Side-chain changes in an antibody Fv designed against HslJ

The target was the heat-shock protein HslJ from Psychromonas sp. psych-6C06.

Target sequence: MRTIKMKFASIALLSVSTLLFACSNEANNIAPLALKDIQKQWQLTSIDGKTLETESTLSIDEQAKASGNLGCNNFFGVVELDTNKVRIDKMGSTRKMCEPQVNDIEMSVSSTLSNWSEVSIKDQQLLLTGDKHTLTYSLK

Starting Fv, with heavy and light chains each numbered sequentially: VH: QVQLVQSGAEVKKPGSSVKVSCKASGYTSTDYYINWVRQAPGQGLEWIGQIDLGDGNANYNAKFQGRVTITVDKSTTTAYMELSSLRSEDTAVYFCAGPDTPEEGTRKEYWGQGTTVTVSS VL: DIQMTQSPSSLSASVGDRVTITCKASQDIIKYLAWYQQKPGKAPKFLIYYADNPHWGVPDRFSGSGSGTDFTLTISSLQPEDFATYFCQQLWYGGLTFGQGTKLEIK

A model of the two together, with the target as the first chain:
């Protein structure tokens, strides 16, 4: 009598605890990015899942300096990385006049880069998720 | 060090043209662009247009489209702004400005000394 | 074209005062805004880029702020050499237009 009741209680406790723990731990266990993981030359492939015809780039060097092209204008700044968030601080750009559709691309890219965004690397793609836009970069 | 040196003052009659030069020195690359800005007496600043020193592409304020031509001579690193069909209201000081040089955490901009263009009968 | 409206058109202030100058864009320009200082008889001087970044050599008393359509230039403690006309310029699209200017006179 005692061994059978203890067996059912042990099995139920183990099963429930293991399943809940496993799901919670896997969902919340994201390794932080190191600066070295993003110190590469990136090419923008999509904004909000839409592929681009306009060339736009992001290069991050060994001193955490950012540079590249927003779509028309060149930009520069300093990378700040905090846990799984990134921004380009002290961001500035050249002052070319651009075609209207390129201005929309530059607006989306510059606003995402100049503010804090969630950053991840998945399948050798750099994903930046900002308040309004998600940028996807591939290695150049 | 970067310098922008403009051509001298001009006195012109209505209906004629003026061509102002802006010689850039101290650049190590032609990936920059020159802006042209004017200021009528007692007035604010007005953007005229710009030119990429590398590829010669120019963009214009629509107000001046059809009357202004901006060009570059890459061999001398000299930009030119030509304004045609001059009117008295084109009397102004004309400035060249640039380049916007991308650098770490800063932007650098240089201005020419200005060229006074006077349009009078 | 994007219209740039500065306020005030002119002001007088004393040495040591905190001064604010505003610039409003007719549409969203993110942070594509520059500030310039122009002293009488001289070319404009680049002061602030990308709305809030001081240009090389600009004194610490100058700061910019804002995004979208509303921007501010602040001089935290006015000095005698700060009397000038101040211009904003939008760098987002079209004519790269300037504001009409704000003339700052020292009392």
């Amino acid at each position: 009598m005692r061994t059978i009741k203890m067996k059912f209680a042990s099995i139920a406790l183990l099963s429930v605890s293991t399943l809940l723990f496993a799901c919670s731990n896997e969902a919340n266990n994201i390794a932080p990015l190191a600066l070295k993981d993003i110190q590469k030359q990136w090419q923008l492939t999509s904004i909000d899942g839409k592929t681009l015809e306009t060339e736009s780039t992001l290069s991050i060097d060994e001193q955490a300096k950012a540079s590249g092209n927003l779509g028309c204008n060149n930009f520069f700044g300093v990378v700040e990385l905090d846990t799984n968030k990134v921004r380009i601080d002290k961001m500035g750009s050249t002052r070319k006049m651009c075609e209207p559709q390129v201005n929309d691309i530059e607006m989306s890219v510059s606003s995402t880069l100049s503010n804090w965004s969630e950053v991840s690397i998945k399948d050798q793609q750099l994903l930046l998720t900002g308040d309004k836009h998600t940028l996807t970069y591939s290695l150049k | 060090q970067v310098q922008l040196v403009q051509s001298g003052a001009e006195v012109k009659k209505p209906g004629s043209s003026v061509k102002v030069s802006c010689k850039a020195s101290g650049y190590t690359s032609t990936d920059y662009y020159i802006n042209w800005v004017r200021q009528a007496p007692g007035q604010g600043l007005e953007w005229i247009g710009q030119i990429d020193l590398g590829d010669g592409n120019a963009n214009y304020n629509a107000k001046f489209q059809g009357r202004v031509t901006i060009t570059v001579d890459k061999s001398t690193t000299t930009a030119y702004m030509e304004l045609s069909s001059l009117r008295s209201e084109d009397t102004a000081v004309y400035f060249c400005a640039g380049p916007d040089t991308p650098e770490e955490g800063t932007r650098k901009e240089y201005w020419g000394q200005g060229t006074t263009v006077t349009v009078s009968s | 074209d994007i219209q740039m409206t500065q306020s005030p058109s002119s002001l007088s202030a004393s040495v040591g005062d905190r001064v604010t100058i505003t610039c409003k864009a007719s549409q969203d320009i993110i942070k594509y805004l520059a500030w310039y200082q122009q002293k009488p008889g001289k070319a404009p001087k680049f002061l602030i880029y990308y709305a809030d970044n001081p240009h090389w050599g600009v004194p610490d008393r100058f700061s910019g702020s804002g995004s979208g359509t509303d921007f501010t230039l602040t001089i935290s403690s006015l000095q005698p050499e700060d009397f000038a006309t101040y211009f904003c310029q939008q760098l987002w699209y079209g004519g790269l237009t300037f504001g009409q200017g704000t003339k700052l006179e020292i009392k």

All structures and effects on binding described here were computed predictions, and none was measured.

The first candidate combined heavy D52E + light Y93W. Heavy Asp52, in CDR-H2, had no regular partner, while light Tyr93, in CDR-L3, lay against target Pro100 and Asn103. After these changes, the predicted affinity was about the same, and the starting design remained the reference. Heavy Glu52 found no partner either, and light Trp93 kept only the Asn103 contact. Another aromatic ring appeared acceptable here, with no evident benefit from its size.

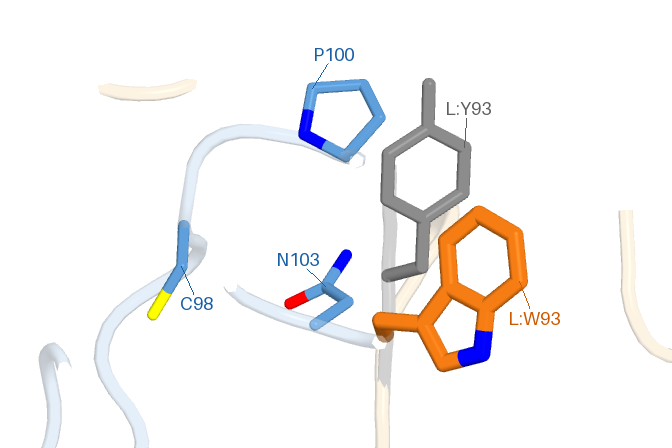
Light Y93W near target Cys98, Pro100 and Asn103, with the old side chain gray, the new one orange and target residues blue. Dashes in these pictures mark polar contacts in a single prediction; the discussion ignores those that don't recur across predictions.

The second candidate carried heavy Q50E + light W92V. Heavy Gln50, in CDR-H2, hydrogen-bonded to the target backbone at Arg95 and Met97 and touched Lys96. Light Trp92, in CDR-L3, covered target Asn103, Glu106 and Met107, with a backbone hydrogen bond to Asn103. The predicted effect on binding was unfavorable, and the pair was dropped. The complex could not be modelled reliably. Glutamate lacks glutamine's hydrogen-bond donor and valine covers far less surface than tryptophan, so either could have been responsible.

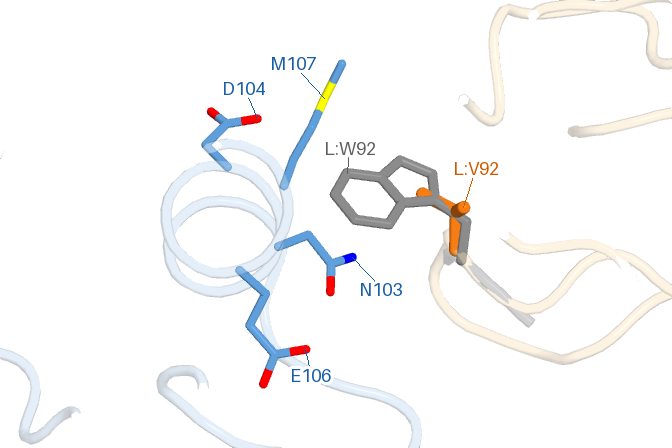
Light W92V, with the variant laid onto the earlier pose, near target Asn103, Glu106 and Met107.

Heavy R107L altered a CDR-H3 arginine that rested against target Phe76 and Gly92. Following this change, the complex showed improved predicted binding, and the candidate became the reference. Leucine retained the Gly92 contact and added none, so contacts alone did not explain the gain. A compact nonpolar side chain may have suited this uncharged patch better than a flexible cation, particularly with target Arg95 nearby.

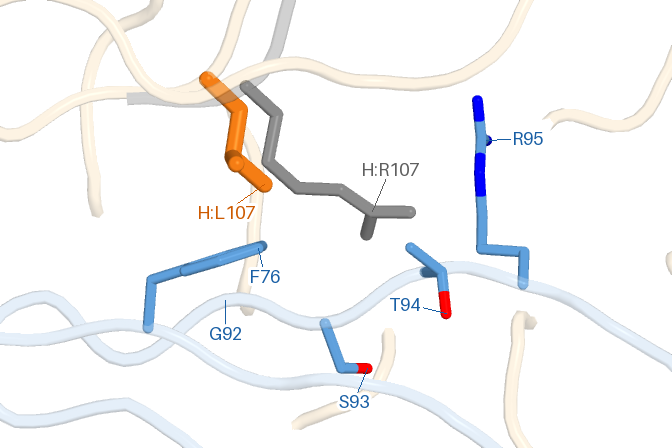
Heavy R107L near target Phe76, Gly92 and Arg95.

Light L91F enlarged a CDR-L3 residue that lay along target Arg95. After this change, the expected affinity was essentially the same, and leucine was kept. Phenylalanine met the same arginine, suggesting that either nonpolar side chain could serve as its neighbor.

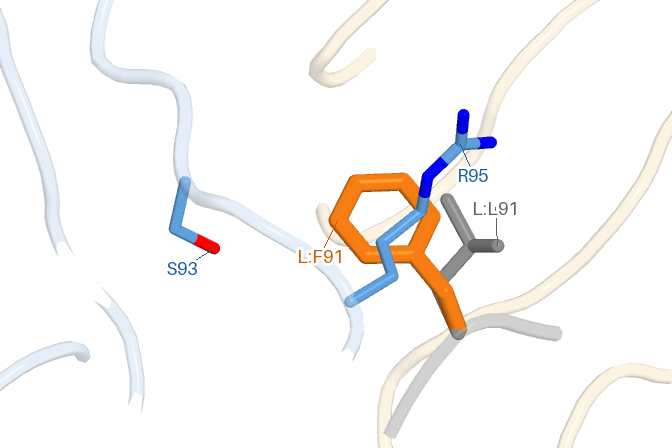
Light L91F beside target Ser93 and Arg95.

Light Y93D replaced the CDR-L3 tyrosine, which in this reference leaned on target Pro100. Its predicted effect on binding was strongly unfavorable, and it was discarded. No dependable binding arrangement emerged. Since tryptophan had been tolerated, the position probably needed a broad ring, which a short, charged aspartate could not replace.

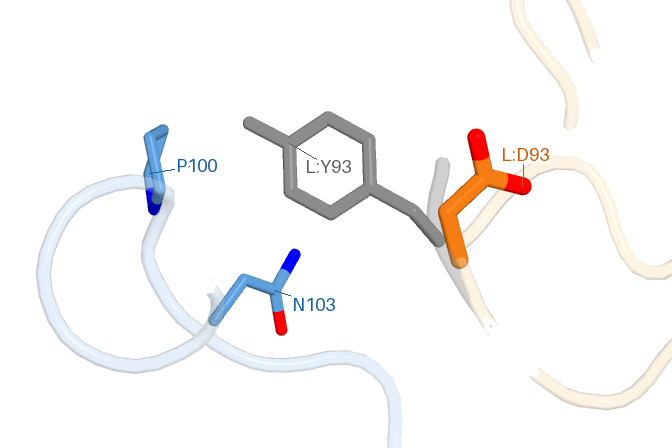
Light Y93D near target Pro100 and Asn103.

Heavy T101I + T106S changed two CDR-H3 threonines, neither in consistent contact with the target. Following these changes, the modelled complex showed improved binding, and both entered the reference. Heavy Ile101 reached target Phe76 and Thr94, while heavy Ser106 only grazed Phe76. Target Arg95 lost its salt bridge with heavy Glu109 and its hydrogen bond with light Tyr36. Added nonpolar contact plausibly outweighed these losses, although neither change was tested alone.

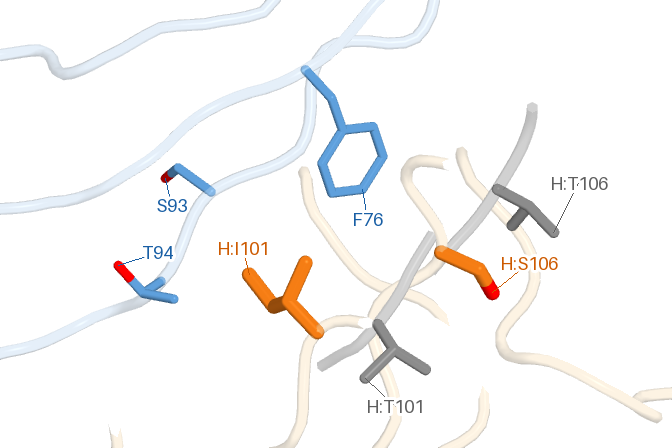
Heavy T101I + T106S near target Phe76, Ser93 and Thr94.

Heavy Q50A shortened the glutamine that bonded to the target backbone at Arg95 and Met97 and touched Lys96 and Met97. After this change, the predicted affinity was much lower, and glutamine was retained. Alanine made no lasting contact, the binder shifted, and heavy Ile101 left target Thr94. New contacts elsewhere did not compensate. The glutamine amide probably held the target loop in register, a role consistent with the earlier glutamate candidate.

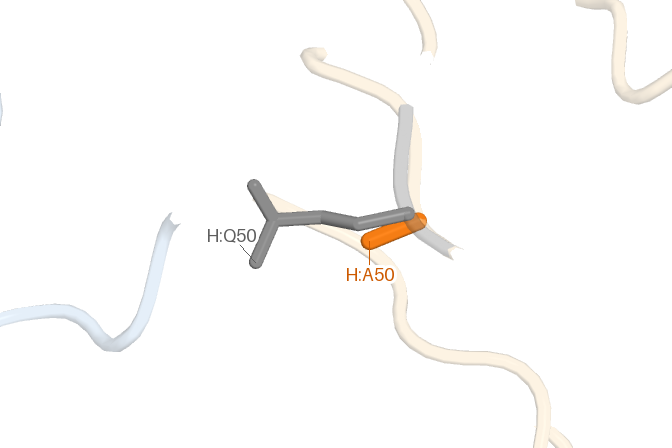
Heavy Q50A, with the old binder laid onto the new pose and no target residue close enough to draw.

The next candidate carried heavy Y33E + N59Y. Heavy Tyr33, in CDR-H1, lay along target Thr94, Arg95 and Lys96 and hydrogen-bonded to the Arg95 backbone. Heavy Asn59, in CDR-H2, touched target Met97. The predicted effect on binding was roughly neutral, leaving the reference unchanged. Both replacements preserved their predecessors' contacts, including the backbone bond. At least in this pairing, an aromatic ring at heavy position 33 seemed dispensable when a polar group could still reach the loop.

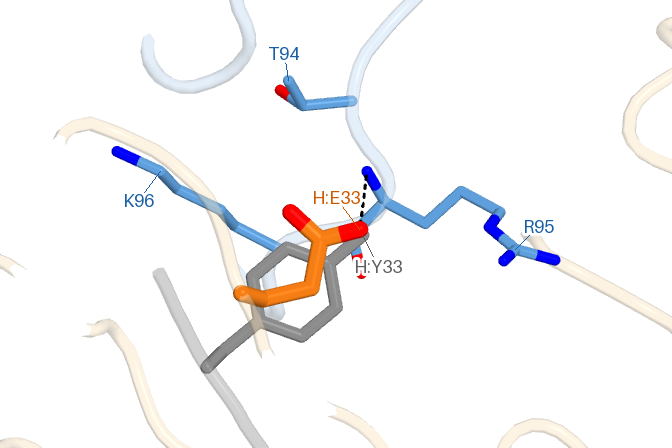
Heavy Y33E beside target Thr94, Arg95 and Lys96.

Light Y32F removed the hydroxyl from a CDR-L1 tyrosine that touched target Arg95 and Ser110 and hydrogen-bonded to the serine. Following this change, the complex showed greatly improved predicted binding, and the candidate became the reference. The ring now lay against target Met91 and Ser114. Light Tyr50 gave up a hydrogen bond to target Ser114 but gained contact with Asp89, and light Trp92 reached target Ser111. Without its hydroxyl, the ring apparently settled better between the target's loop and helix, an advantage worth more than the lost hydrogen bonds.

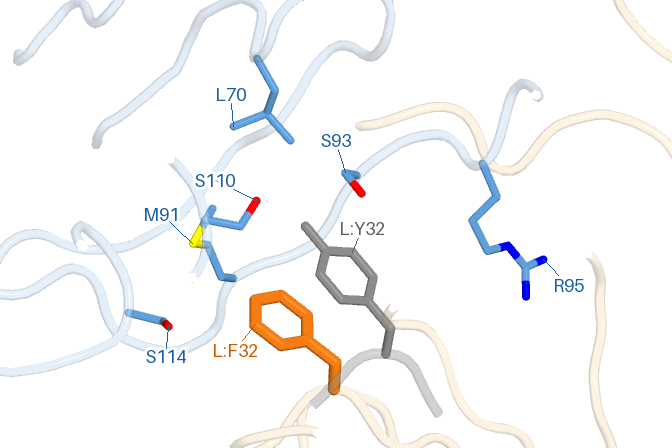
Light Y32F among target Leu70, Met91, Arg95, Ser110 and Ser114.

Heavy S106R lengthened the CDR-H3 serine that brushed target Phe76. After this change, the computed affinity was about the same, and serine stayed. Arginine was equally peripheral, which suggested that this side chain contributed little. A new backbone hydrogen bond from light Gly94 to target Arg95 brought no evident advantage.

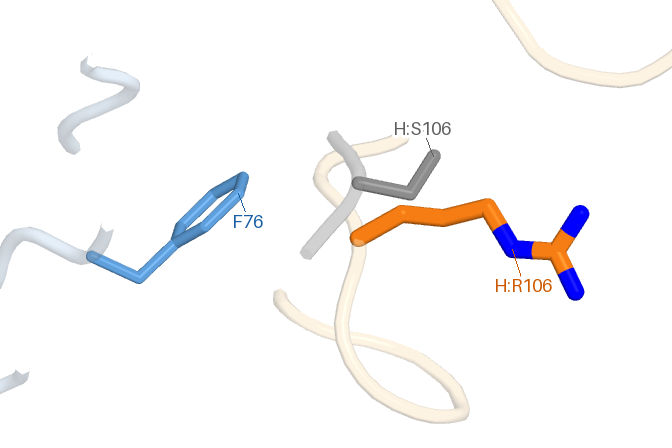
Heavy S106R near target Phe76.

Light F32V exchanged the ring lying against target Met91 and Ser114 for a small branched group. The predicted effect on binding was strongly unfavorable, and phenylalanine was kept. Valine made no persistent contact. Light Tyr50 also left target Asp89 and Lys90, and light Trp92 left target Ser111. Nonpolar character alone was evidently insufficient, and the position seemed to require a ring's reach as well.

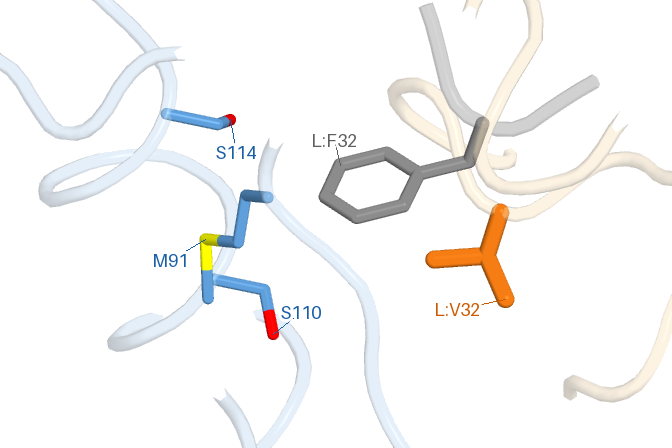
Light F32V near target Met91, Ser110 and Ser114.

Heavy Y33F + light Y50M changed two tyrosines. The heavy one followed target Thr94 to Lys96 and bonded to the Arg95 backbone, while the light one, in CDR-L2, spanned target Asp89, Lys90 and Met91. Following these changes, the modelled complex showed severely impaired binding, and the pair was rejected. Heavy Phe33, unable to form the hydrogen bond, touched only target Lys96, and light Met50 only target Met91. Light Phe32 moved from target Met91 and Ser114 to Ser110. Either change could have loosened the hold on the loop.

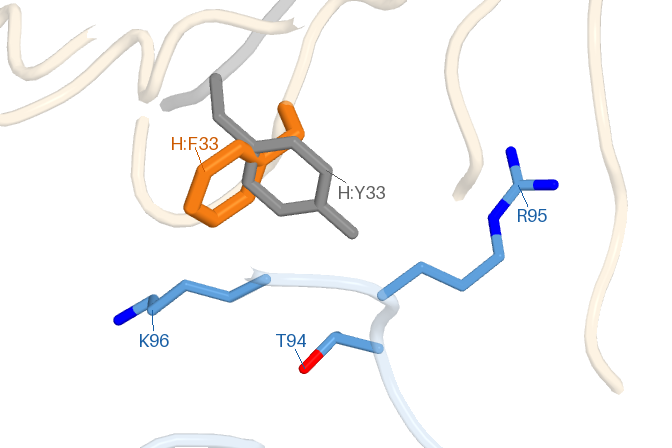
Heavy Y33F beside target Thr94, Arg95 and Lys96.

Another candidate combined heavy D31E + light Y49V. Heavy Asp31, in CDR-H1, formed a salt bridge with target Lys96, and light Tyr49, a framework residue, rested on target Phe76. After these changes, the predicted affinity was much lower, and neither was adopted. Heavy Glu31 lost the bridge despite keeping the charge, and light Val49 only skimmed target Met91 and Gly92. The binder shifted, taking light Phe32 off target Met91 and Ser114. The longer acid, the missing ring or both may have disturbed the fit.

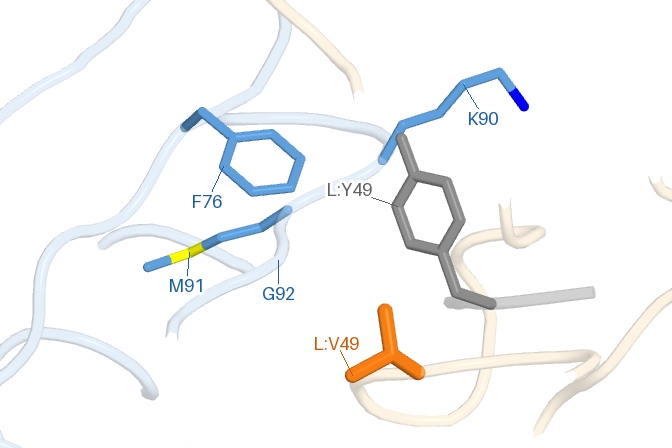
Light Y49V near target Phe76, Lys90, Met91 and Gly92.

Heavy Y33W + light Y49S replaced the tyrosine bonded to the target's Arg95 backbone and the tyrosine resting on target Phe76. The expected effect on binding was strongly unfavorable, and the reference stood. Heavy Trp33 touched only target Lys96, and light Ser49 had no stable partner. The binder moved, gaining hydrogen bonds to the loop backbone through heavy Asn59 and Asp100 but again displacing light Phe32. The new bonds apparently could not replace the former fit, though the responsible change remained uncertain.

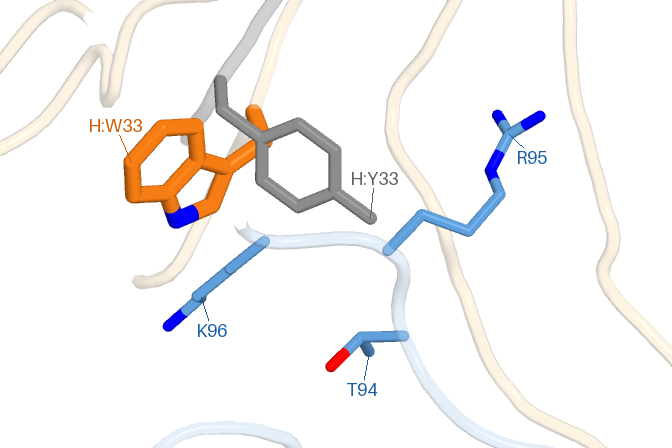
Heavy Y33W beside target Thr94, Arg95 and Lys96.

Heavy Y33R + light G95T altered the same heavy-chain tyrosine along target Thr94 to Lys96, together with a CDR-L3 glycine at the edge of target Met97. Following these changes, the complex showed severely impaired predicted binding, and both were set aside. Heavy Arg33 retained only target Lys96, while light Thr95 remained marginal. Heavy Gln50 lost its bond to the target's Met97 backbone. A cation beside target Arg95 and Lys96 was plausibly unwelcome, but replacing glycine could also have strained CDR-L3.

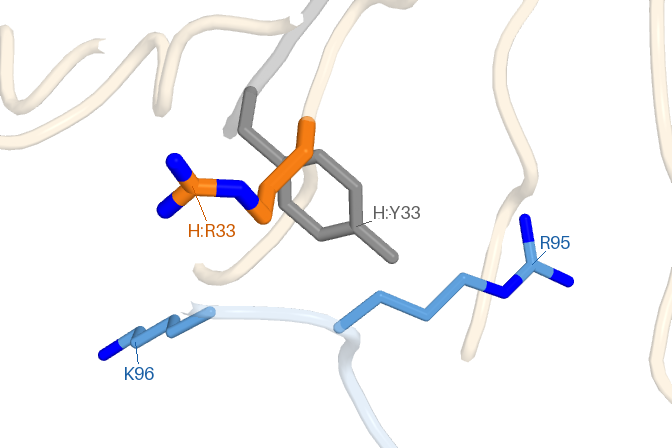
Heavy Y33R, with the old binder laid onto the new pose, near target Arg95 and Lys96.

Light Y50F + G94S changed the tyrosine spanning target Asp89 to Met91 and a CDR-L3 glycine with no regular partner. After these changes, the predicted affinity was lower, and the reference was retained. Light Phe50 kept only target Met91, light Ser94 found no partner, and light Phe32 again slid to target Ser110. The hydroxyl may have suited the charged surface of target Asp89 and Lys90, although an effect of the serine could not be excluded.

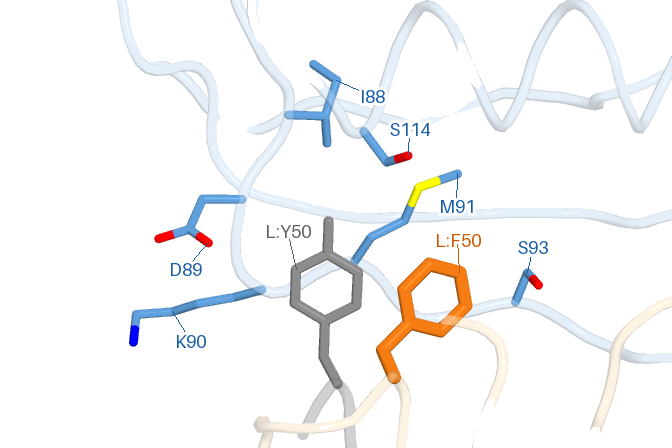
Light Y50F near target Asp89, Lys90, Met91 and Ser114.

Heavy E109T + light G95P replaced a CDR-H3 glutamate, which in this reference again formed a salt bridge with target Arg95, and the glycine bordering target Met97. The predicted effect on binding was strongly unfavorable, and the pair was not kept. Heavy Thr109 scarcely reached the arginine, light Pro95 had no consistent contact, and light Phe32 lost target Met91 and Ser114. Removing the acid and stiffening CDR-L3 were both credible causes.

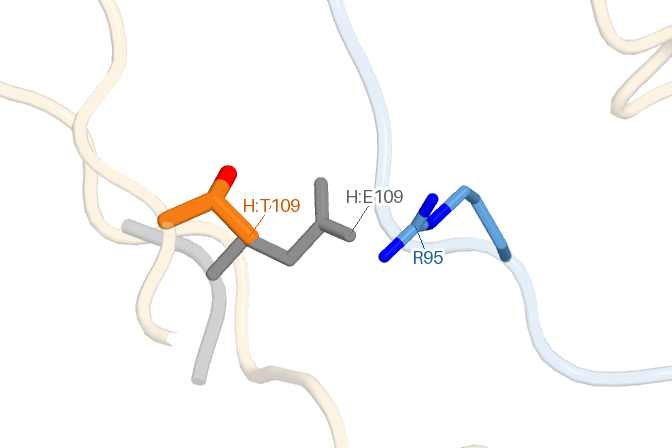
Heavy E109T near target Arg95.

The best design overall carried heavy T101I + T106S + R107L and light Y32F. It was predicted to bind far better than the starting design, with a confidently modelled interface.

Final sequence: VH: QVQLVQSGAEVKKPGSSVKVSCKASGYTSTDYYINWVRQAPGQGLEWIGQIDLGDGNANYNAKFQGRVTITVDKSTTTAYMELSSLRSEDTAVYFCAGPDIPEEGSLKEYWGQGTTVTVSS VL: DIQMTQSPSSLSASVGDRVTITCKASQDIIKFLAWYQQKPGKAPKFLIYYADNPHWGVPDRFSGSGSGTDFTLTISSLQPEDFATYFCQQLWYGGLTFGQGTKLEIK

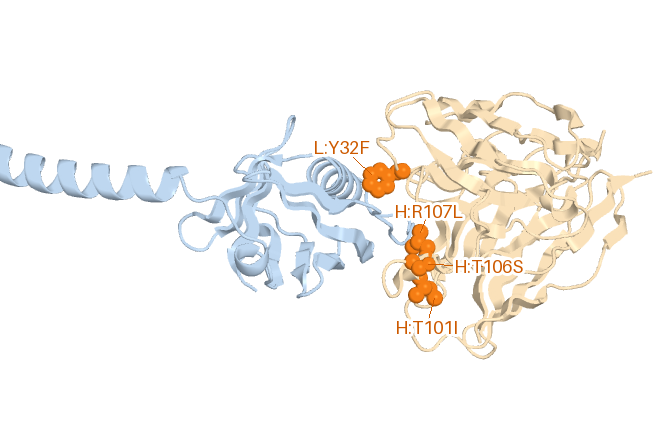
The final complex, with the target pale blue, the binder pale orange and side chains that differ from the start shown as orange spheres.

The predictions favored a binder that held the target loop from Lys90 to Met97 with polar groups and covered its flanks with nonpolar ones. Heavy Gln50 and Tyr33 supplied hydrogen bonds to the loop backbone, heavy Asp100 and Glu109 paired with target Arg95, and heavy Asp31 paired with target Lys96. Around target Phe76, the preferred design placed heavy Pro102, heavy Leu107 and light Tyr49. On the other flank, it set light Phe32 against target Met91 and Ser114, light Tyr50 across target Asp89 to Met91, and light Trp92 and Tyr93 along the helical surface from target Asn103 to Ser111.

The clearest predicted preferences, each from a single change, were phenylalanine over tyrosine or valine at light 32, leucine over arginine at heavy 107, glutamine over alanine at heavy 50, and tyrosine over aspartate at light 93. Paired changes argued more tentatively against losing the backbone bond at heavy 33, replacing the tyrosines at light 49 and 50, shrinking light Trp92, altering the acids at heavy 31 and 109, or substituting the CDR-L3 glycines. Extra bulk at light 91 or heavy 106 offered no predicted gain, and new contacts elsewhere did not rescue candidates in which light Phe32 had left its place between loop and helix.